Target, a DUF59 domain-containing protein from Chloroflexota (possibly a single domain of it): MDNKDAIIEAINNVEHPAIAASLVDLGMVRDVEYQPEDQSVTLTLVLPFANILEHVRDYMVNSLYLAIQGAGGELVSVSLAQMTDEERQVFLQMEQENWRQ

Starting antibody Fv, heavy and light chains: VH: EVQLQESGPSLVKPSQTLSLTCSVTGDSIKHGFWSWIRKFPGNKLEYMGYISFNGRTDYHPSLKSRISITRDTSKNQYYLQLNSVTTEDTATYYCASMLLAVWGAGTTVTVSS VL: DIVLTQSPATLSVTPGDSVSLSCRASQSVEEGLHWYQQKSHESPRLLIKYASQRMSGIPSRFSGSGSGTDFTLSINSVETEDFGMYFCQQAYSDPITFGGGTKLEIK

Folding the sequences together gives this model.
């Protein structure tokens, strides 16, 4: 398995801490870039609202970091973005359908 | 189904340490954030602090000098210690996951001589 | 700390009435405001997250609105099971803080 493929698969398997769905399926991860020369990874974390509690955001970033590290990469940068209204509606529907509580 | 349950003494004397246990079922405390919250007589809620998935803690500044939150991941339990209590610490204590919006039933602790 | 001020402190109503509960933040929390219900001898239950997003299983008579500093929880046609305490909680900035609560009681 290519290191890039393993890293992408690891990212795809990271689930939201309160929603029984992956961050990728929720539309929360985009712009994943991999540099094969040093196995560094950059990505964008996409949030449904402009701000959330810092420690919750840090939890998700850490989950991505650990998944990438386990697959042989290193997460070196995370940019933040906000969902469009259309993306947020999809997110909210998935949240309601898959809430872990 | 995630469930949290508090246990510990209902009466503590002033100047002693209040020690409570939260037992968690249905999820592992190695994930997420696990909090203590108390409700005073008069219904005021105070967020006391949390222990995170990796054992890091964060405490409300007003309690930082006398609070300790610890965990035992093998028992899936986390703990509150509040030192040097006074009658002002009389409250109902809840353990909670604010991330999952799940609270224990609460345990009432009276601080009295 | 962000201070949340709830009003009124007590609201006495007859089942069937419609009511609005207010929560005002000392600074903007954008949409980062949640509403809880706590009935006697029960733990708090999350009703509304992010100002307006009703949680699964919460009756449609509950709705939330607002952003920034002014927020409203509305209950259309109050039912007998709705009596109890209601509080807001901000999820914008650490530390988490709660409002002082509104008691919804039978007239």
């Amino acid at each position: 398995m290519d290191n890039k493929d393993a890293i992408i698969e690891a990212i795809n398997n990271v689930e939201h801490p309160a929603i029984a769905a992956s961050l990728v399926d929720l539309g929360m991860v985009r712009d994943v870039e991999y540099q094969p020369e040093d196995q560094s990874v950059t990505l964008t974390l996409v949030l449904p609202f402009a701000n959330i509690l810092e420690h919750v955001r840090d939890y998700m970033v850490n989950s991505l970091y650990l998944a990438i590290q386990g697959a042989g990469g290193e997460l070196v940068s995370v940019s933040l973005a906000q969902m469009t209204d259309e993306e947020r509606q999809v997110f909210l529907q998935m949240e309601q359908e898959n809430w872990r509580q | 189904e995630v469930q949290l349950q508090e246990s510990g003494p209902s009466l503590v004397k002033p100047s002693q340490t209040l020690s409570l246990t939260c037992s968690v079922t249905g999820d592992s405390i190695k994930h997420g954030f696990w909090s203590w919250i108390r409700k005073f007589p008069g219904n005021k809620l105070e967020y006391m602090g949390y222990i995170s998935f990796n054992g890091r803690t964060d405490y409300h500044p007003s309690l930082k000098s006398r609070i300790s939150i610890t965990r035992d991941t093998s028992k899936n339990q986390y703990y509150l210690q509040l030192n040097s209590v006074t009658t002002e610490d009389t409250a109902t204590y809840y353990c909670a996951s604010m991330l999952l919006a799940v609270w224990g039933a609460g345990t009432t602790v009276t601080v009295s001589s | 700390d962000i201070v949340l001020t709830q009003s009124p402190a007590t609201l006495s109503v007859t089942p069937g009435d419609s009511v609005s509960l207010s929560c005002r933040a000392s600074q903007s929390v954008e949409e980062g405001l949640h509403w809880y219900q706590q009935k006697s001898h029960e733990s708090p239950r999350l009703l509304i997250k992010y100002a307006s997003q009703r949680m699964s299983g919460i009756p449609s008579r509950f709705s939330g609105s607002g952003s920034g500093t002014d927020f409203t929880l509305s209950i259309n046609s109050v039912e007998t099971e709705d009596f109890g305490m209601y509080f807001c909680q901000q999820a914008y900035s650490d530390p988490i803080t709660f409002g002082g609560g509104t008691k919804l009681e039978i007239k």

The site comprised loop residues Pro17, Ala18, Phe49 to Leu53 and Trp99 to Gln101, together with helical residues Glu54, His55, Val56, Tyr59, Leu92, Glu95 and Gln96. Numbering is sequential along each chain. Antibody residues are marked heavy or light, and all others belong to the target.

All structures and binding outcomes here were predicted computationally, and none was measured. Each variant was built on, and compared with, the running best, initially the starting design.

## Variant 1

Heavy valine 102 to isoleucine, in CDR-H3, was paired with light tyrosine 50 to arginine, in CDR-L2. The valine had rested against Gln101 and the tyrosine against Phe49. The variant was predicted to bind much more weakly and could not be placed reliably on the target. Replacing an aromatic partner of Phe49 with a charged one may have been costly, but the changes were not separated.

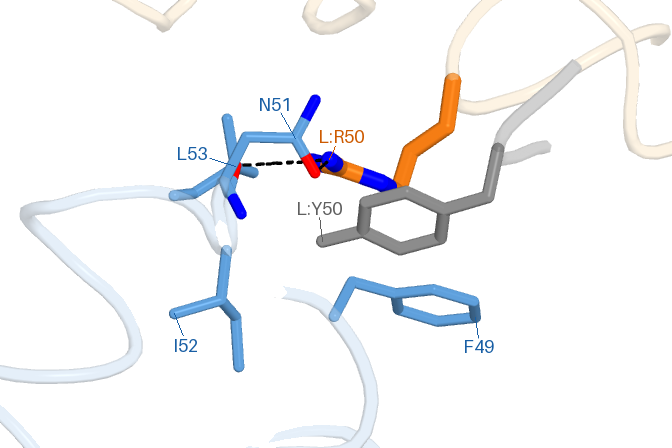
Light tyrosine 50 to arginine near target Phe49, Asn51, Ile52 and Leu53, with the old side chain gray, the new one orange and target residues blue. Each close-up shows one of several predicted models, with close polar atoms joined by dashes; the text follows the consensus of the predictions, so the two can differ.

## Variant 2

Heavy leucine 99 to proline altered a CDR-H3 residue that contacted Pro17, Ala18 and Val56. The predicted effect was strongly negative, and no dependable binding mode emerged. Proline probably could not reach across this nonpolar patch, and its constrained backbone may have distorted the loop.

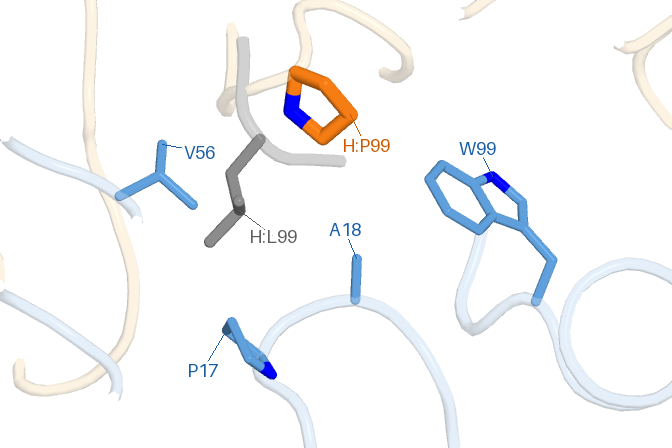
Heavy leucine 99 to proline, overlaid on the earlier pose, with target Pro17, Ala18, Val56 and Trp99.

## Variant 3

Heavy leucine 100 to asparagine was combined with light methionine 55 to valine. The leucine, in CDR-H3, had lain against Ala18 and Arg100, and the methionine, in CDR-L2, against Trp99. This variant ranked higher and became the running best, carrying both changes forward.

Heavy Asn100 kept the packing and added hydrogen bonds to the backbones of Ala18 and Arg100, while light Val55 only grazed Trp99 and Gln101. Light Ser93 and the backbone of light Asp94 also gained hydrogen bonds to Glu54. An amide plausibly suited the exposed target backbone better than leucine did, although neither change could be credited alone.

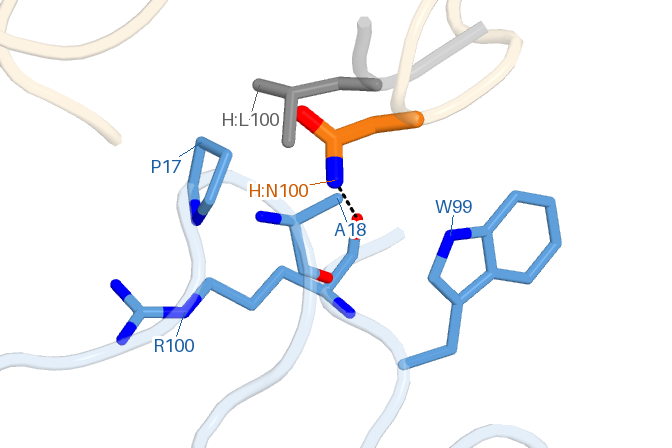
Heavy leucine 100 to asparagine, with target Pro17, Ala18, Trp99 and Arg100.

## Variant 4

The changes were heavy tyrosine 50 to serine, in CDR-H2, and light aspartate 94 to tyrosine, in CDR-L3. The tyrosine had packed against His55. The aspartate had touched Leu53 and formed hydrogen bonds with Glu54 and His55, despite lying near the like charge of Glu54. The pair was predicted to be highly damaging, leaving the complex poorly defined. Two partners of His55 were replaced at once, which may have outweighed any relief of charge repulsion.

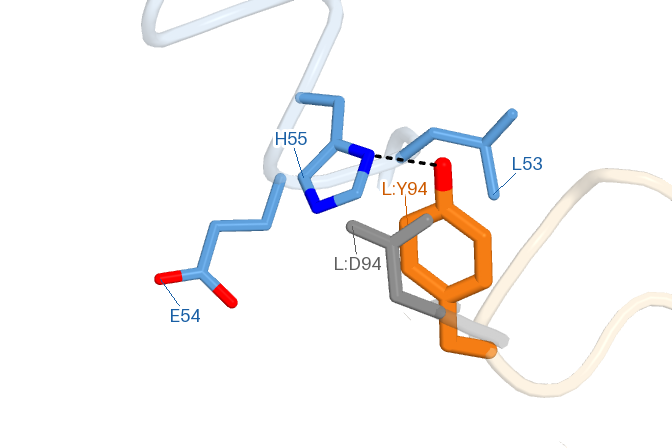
Light aspartate 94 to tyrosine, with target Leu53, Glu54 and His55.

## Variant 5

Heavy alanine 101 to glycine accompanied light tyrosine 92 to glycine. The alanine, in CDR-H3, had contacted Trp99. The tyrosine, in CDR-L3, had leaned on Asn51 and hydrogen-bonded to it through its backbone. The variant ranked lower.

Light Gly92 kept the backbone bond, but heavy Gly101 had no persistent contact. The hydrogen bonds from heavy Asn100 to Ala18 and from light Ser93 to Glu54 disappeared, while heavy Asp27 gained a salt bridge to Arg100 and light Glu30 reached Asn51. Either glycine may have loosened its loop.

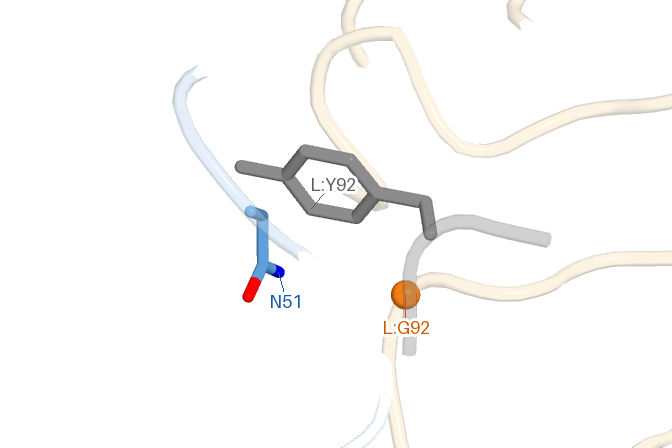
Light tyrosine 92 to glycine beside target Asn51.

## Variant 6

Light serine 93 to glycine changed a CDR-L3 residue that hydrogen-bonded to Glu54. Binding was predicted to be far weaker, and the antibody's position became uncertain. Loss of the hydroxyl, perhaps together with added loop flexibility, was the likely cause.

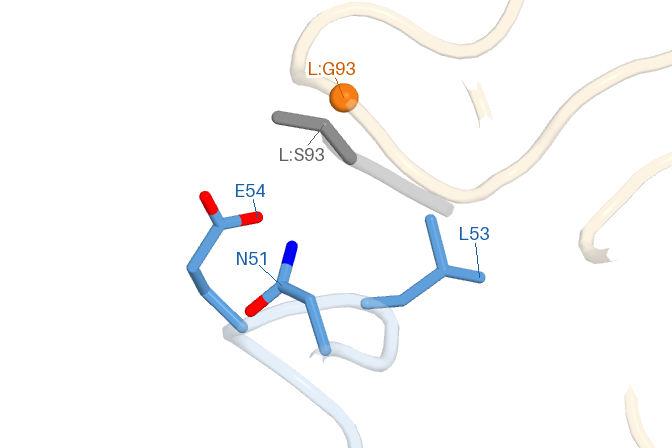
Light serine 93 to glycine, superposed on the earlier pose, with target Asn51, Leu53 and Glu54.

## Variant 7

Light tyrosine 92 to serine replaced the residue that met Asn51 through packing and a backbone hydrogen bond. The change was predicted to be tolerated, ranking about level with the running best, and was not retained. The serine only brushed Asn51, Ile52 and Leu53, while heavy Asn100 gained a backbone hydrogen bond to Gln101. The aromatic ring therefore seemed dispensable.

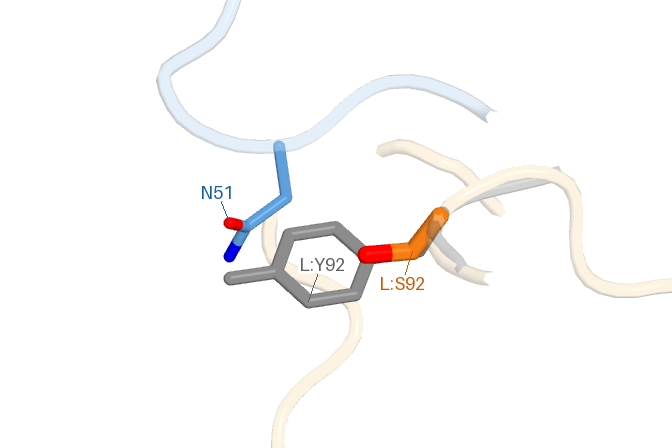
Light tyrosine 92 to serine beside target Asn51.

## Variant 8

Heavy phenylalanine 33 to serine was made with light lysine 49 to arginine. The phenylalanine, in CDR-H1, had covered His55, Val56 and Tyr59, and the framework lysine had formed a salt bridge with Glu95. The variant ranked far lower and yielded no trustworthy complex. Because arginine preserved the charge, loss of the ring against the helix was the likelier explanation, though it was not tested alone.

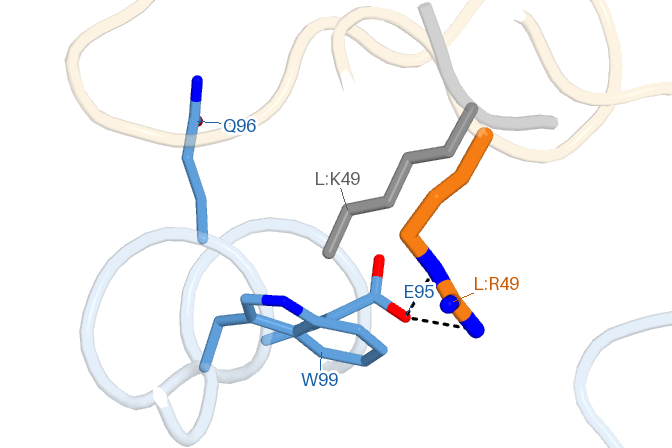
Light lysine 49 to arginine, with target Glu95, Gln96 and Trp99.

## Variant 9

Heavy histidine 31 to glycine, in CDR-H1, was joined by heavy alanine 101 to glycine. The histidine had made only marginal contact with Tyr59, whereas the alanine had sat against Trp99. The predicted effect was markedly negative.

Heavy Gly31 still grazed Tyr59, and heavy Gly101 again lacked a stable partner. Heavy Phe33 lost Val56, heavy Leu99 lost Ala18, and heavy Asn100 lost its hydrogen bond to Ala18. That bond had also vanished in variant 5, suggesting that the alanine helped steady CDR-H3.

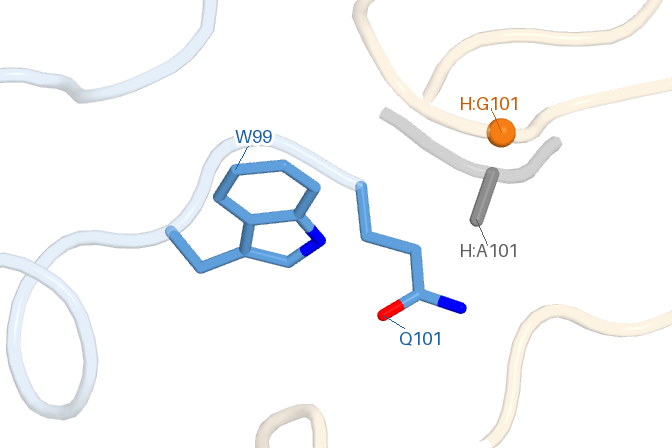
Heavy alanine 101 to glycine, with target Trp99 and Gln101.

## Variant 10

Heavy leucine 99 to aspartate and heavy valine 102 to aspartate both fell in CDR-H3. The leucine had contacted Pro17, Ala18 and Val56, with a backbone hydrogen bond to Trp99, and the valine had contacted Gln101. The variant was predicted to bind far more weakly, with no credible placement. Burying a carboxylate against a nonpolar patch is usually costly, and, as in variant 2, the leucine's packing was probably missed. The second aspartate may have contributed.

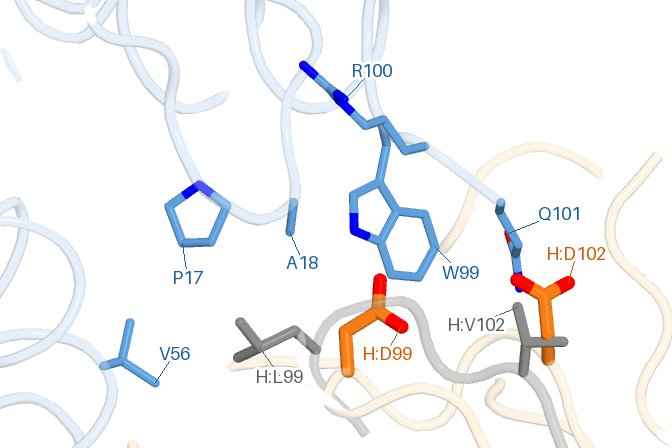
Heavy leucine 99 to aspartate and valine 102 to aspartate, overlaid on the earlier pose, with target Pro17, Ala18, Val56, Trp99, Arg100 and Gln101.

## Variant 11

Heavy phenylalanine 53 to proline altered a CDR-H2 residue that lay against Tyr59 and Asn62. The change was predicted to be advantageous, and this variant became the running best.

Proline retained only the Tyr59 contact. Heavy Phe33 gained Pro17 and heavy Asn100 gained a backbone hydrogen bond to Gln101, while heavy Gly32 lost its backbone bond to Tyr59. The smaller, rigid ring may have let the heavy chain settle more favorably toward the Pro17 loop.

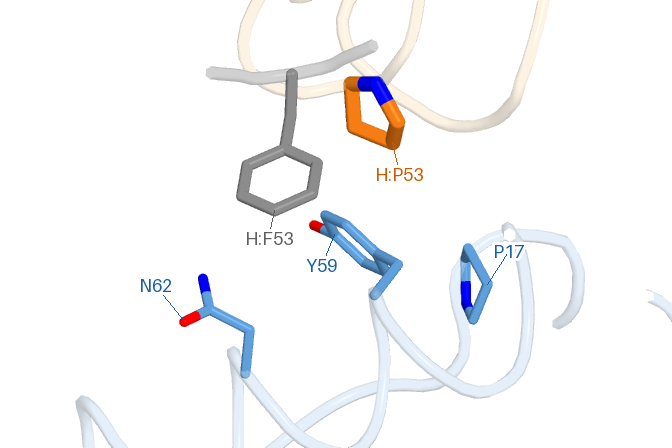
Heavy phenylalanine 53 to proline, with target Pro17, Tyr59 and Asn62.

## Variant 12

Light serine 93 to glycine was tested again, now with heavy Pro53 present and the serine still bonded to Glu54. The variant ranked lower, though by less than in variant 6. Glycine made only glancing contact with Leu53, and light Asp94 lost its backbone bond to Glu54. The serine thus appeared to support its neighbor's interaction as well as its own.

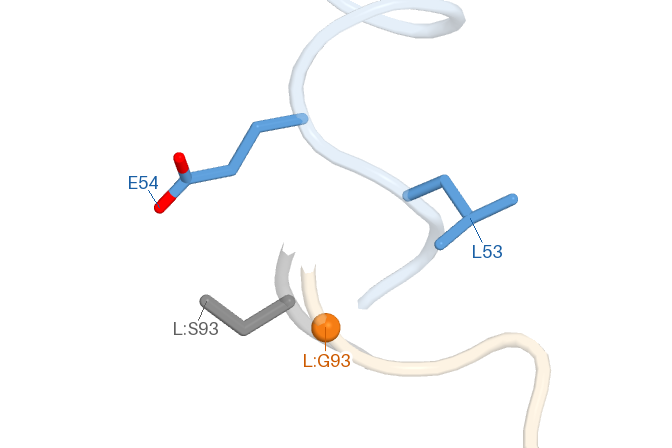
Light serine 93 to glycine, with target Leu53 and Glu54.

## Variant 13

Light glutamate 30 to aspartate, in CDR-L1, was combined with light serine 93 to glycine. The glutamate had packed against Ala50, and the serine had bonded to Glu54. Weaker binding was predicted. The shorter aspartate scarcely reached Ala50 and Asn51, the glycine grazed Leu53, and light Asp94 again lost its backbone bond to Glu54. The glycine alone could account for this outcome, given variant 12.

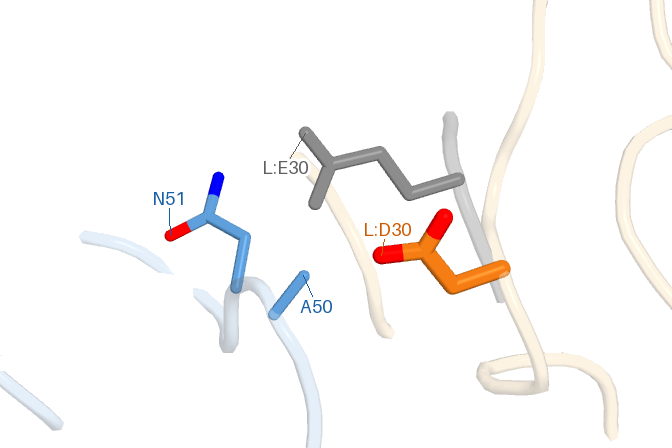
Light glutamate 30 to aspartate, with target Ala50 and Asn51.

## Variant 14

Light alanine 91 to aspartate changed a CDR-L3 residue in slight contact with Ile52 and Leu53. It was predicted to be severely damaging. The aspartate pressed against Leu53, the hydrogen bonds to Glu54 from light Ser93 and the light Asp94 backbone were lost, and heavy Asn100 lost its bond to Gln101. A larger, charged group beside a hydrophobic residue probably unsettled the loop.

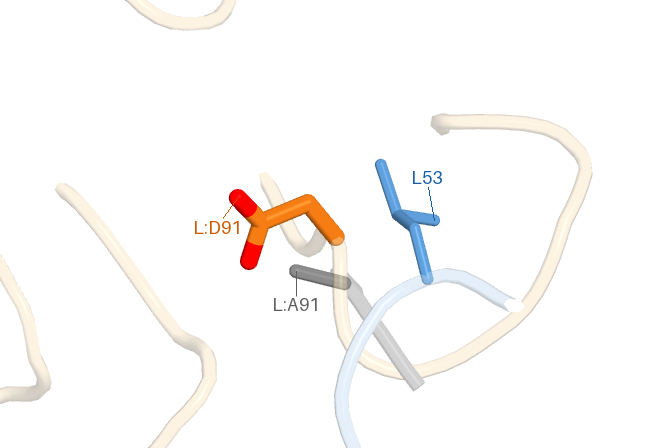
Light alanine 91 to aspartate beside target Leu53.

## Variant 15

Light serine 93 to valine exchanged the hydrogen-bond partner of Glu54 for a branched, nonpolar residue. The variant ranked much lower. Valine only skimmed Asn51 and Leu53. Light Asp94 lost its backbone bond to Glu54, light Glu30 left Ala50, and heavy Ala101 left Trp99. Since valine is less flexible than glycine yet also fared poorly, the missing hydroxyl was the likelier common cause.

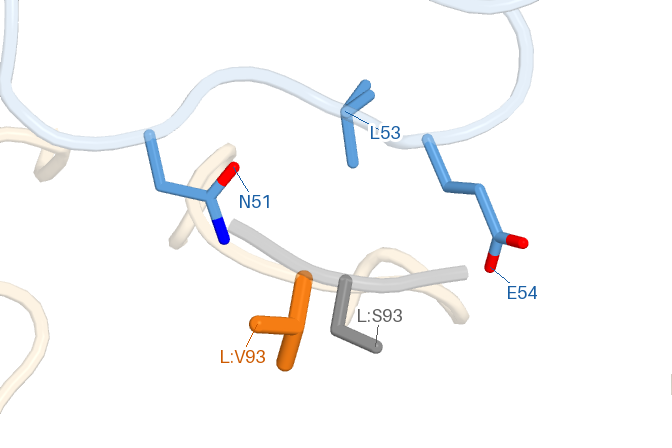
Light serine 93 to valine, with target Asn51, Leu53 and Glu54.

## Variant 16

Heavy histidine 31 to serine was paired with light proline 95 to serine, in CDR-L3. The histidine had by then only a faint contact with Pro17, and the proline had no regular target partner. The predicted effect was strongly negative.

Heavy Ser31 brushed Pro17 and Arg100, and light Ser95 remained out of steady contact. Heavy Val2 lost Gln101, heavy Leu99 lost its backbone bond to Trp99, and heavy Asn100 no longer packed against Arg100. The changed residues' own contacts did not explain the result, and altered loop shape was one possibility.

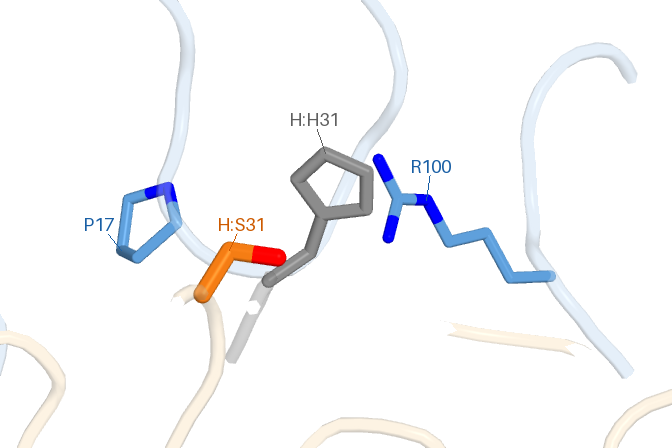
Heavy histidine 31 to serine, with target Pro17 and Arg100.

## Variant 17

Light serine 93 to methionine placed a long, nonpolar side chain at the position bonded to Glu54. Much weaker binding was predicted. Methionine made little contact beyond grazing Leu53. In the heavy chain, the backbone bond to Trp99 shifted from Leu99 to Asn100, which lost its bond to Gln101, and Ala101 lost its packing on Trp99. Extra length evidently did not substitute for a hydrogen-bond donor.

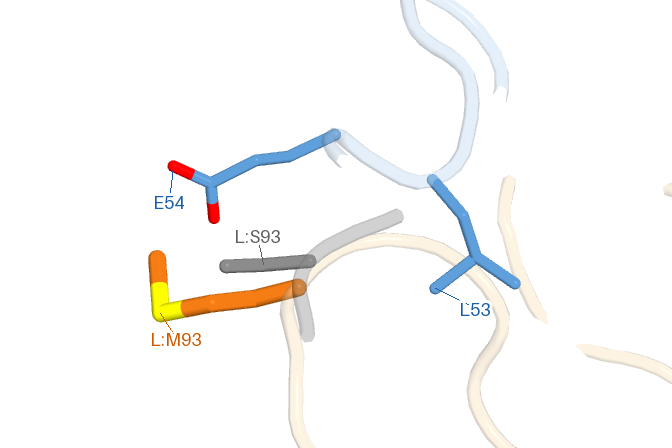
Light serine 93 to methionine, with target Leu53 and Glu54.

## Variant 18

Light alanine 91 to aspartate was combined with light serine 93 to glycine. The alanine had lightly touched Ile52 and Leu53, and the serine had bonded to Glu54. The variant ranked far lower. The aspartate packed against Leu53, which the glycine barely reached. Light Glu30 lost Ala50, and light Asp94 lost its own backbone's bond to Glu54 and its bond to the His55 backbone. Each change had been unfavorable alone, and any flexibility from glycine apparently failed to accommodate the charge.

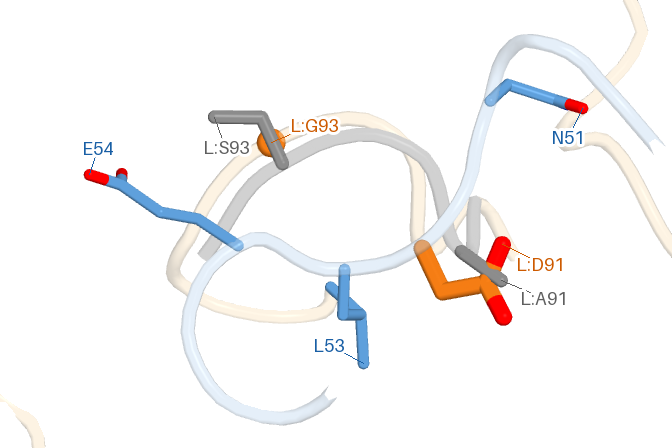
Light alanine 91 to aspartate and serine 93 to glycine, with target Asn51, Leu53 and Glu54.

## Final design and target preferences

The best design overall was variant 11: VH: EVQLQESGPSLVKPSQTLSLTCSVTGDSIKHGFWSWIRKFPGNKLEYMGYISPNGRTDYHPSLKSRISITRDTSKNQYYLQLNSVTTEDTATYYCASMLNAVWGAGTTVTVSS VL: DIVLTQSPATLSVTPGDSVSLSCRASQSVEEGLHWYQQKSHESPRLLIKYASQRVSGIPSRFSGSGSGTDFTLSINSVETEDFGMYFCQQAYSDPITFGGGTKLEIK

It carried heavy leucine 100 to asparagine, light methionine 55 to valine and heavy phenylalanine 53 to proline. It ranked far higher than the starting design, and its predicted interface was moderately confident.

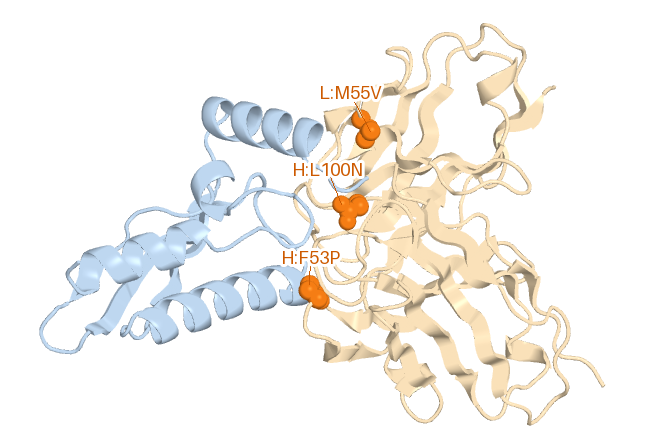
The final complex, with the target pale blue, the antibody pale orange and side chains differing from the start as orange spheres.

The predictions favored nonpolar packing across Pro17, Ala18, His55, Val56 and Tyr59, supplied by heavy Leu99, Phe33 and Tyr50, with a compact proline preferred to phenylalanine at heavy 53. At Glu54 they favored a small hydrogen-bond donor, light Ser93, beside the polar network of light Asp94. The best design also placed an amide, heavy Asn100, against the Ala18 and Arg100 backbones, heavy Ala101 against Trp99, light Tyr50 against Phe49 and light Lys49 opposite Glu95. Support for these four, and for heavy Phe33, heavy Tyr50 and light Asp94, came only from contacts and paired changes.

Light 92 tolerated serine in place of its ring. The predictions argued most directly against proline at heavy 99, aspartate at light 91 beside Leu53, and glycine, valine or methionine at light 93. Paired changes further cautioned against acidic residues at heavy 99 and 102, glycine at heavy 101, and assuming that heavy His31 and light Pro95 were free to vary because they made little contact.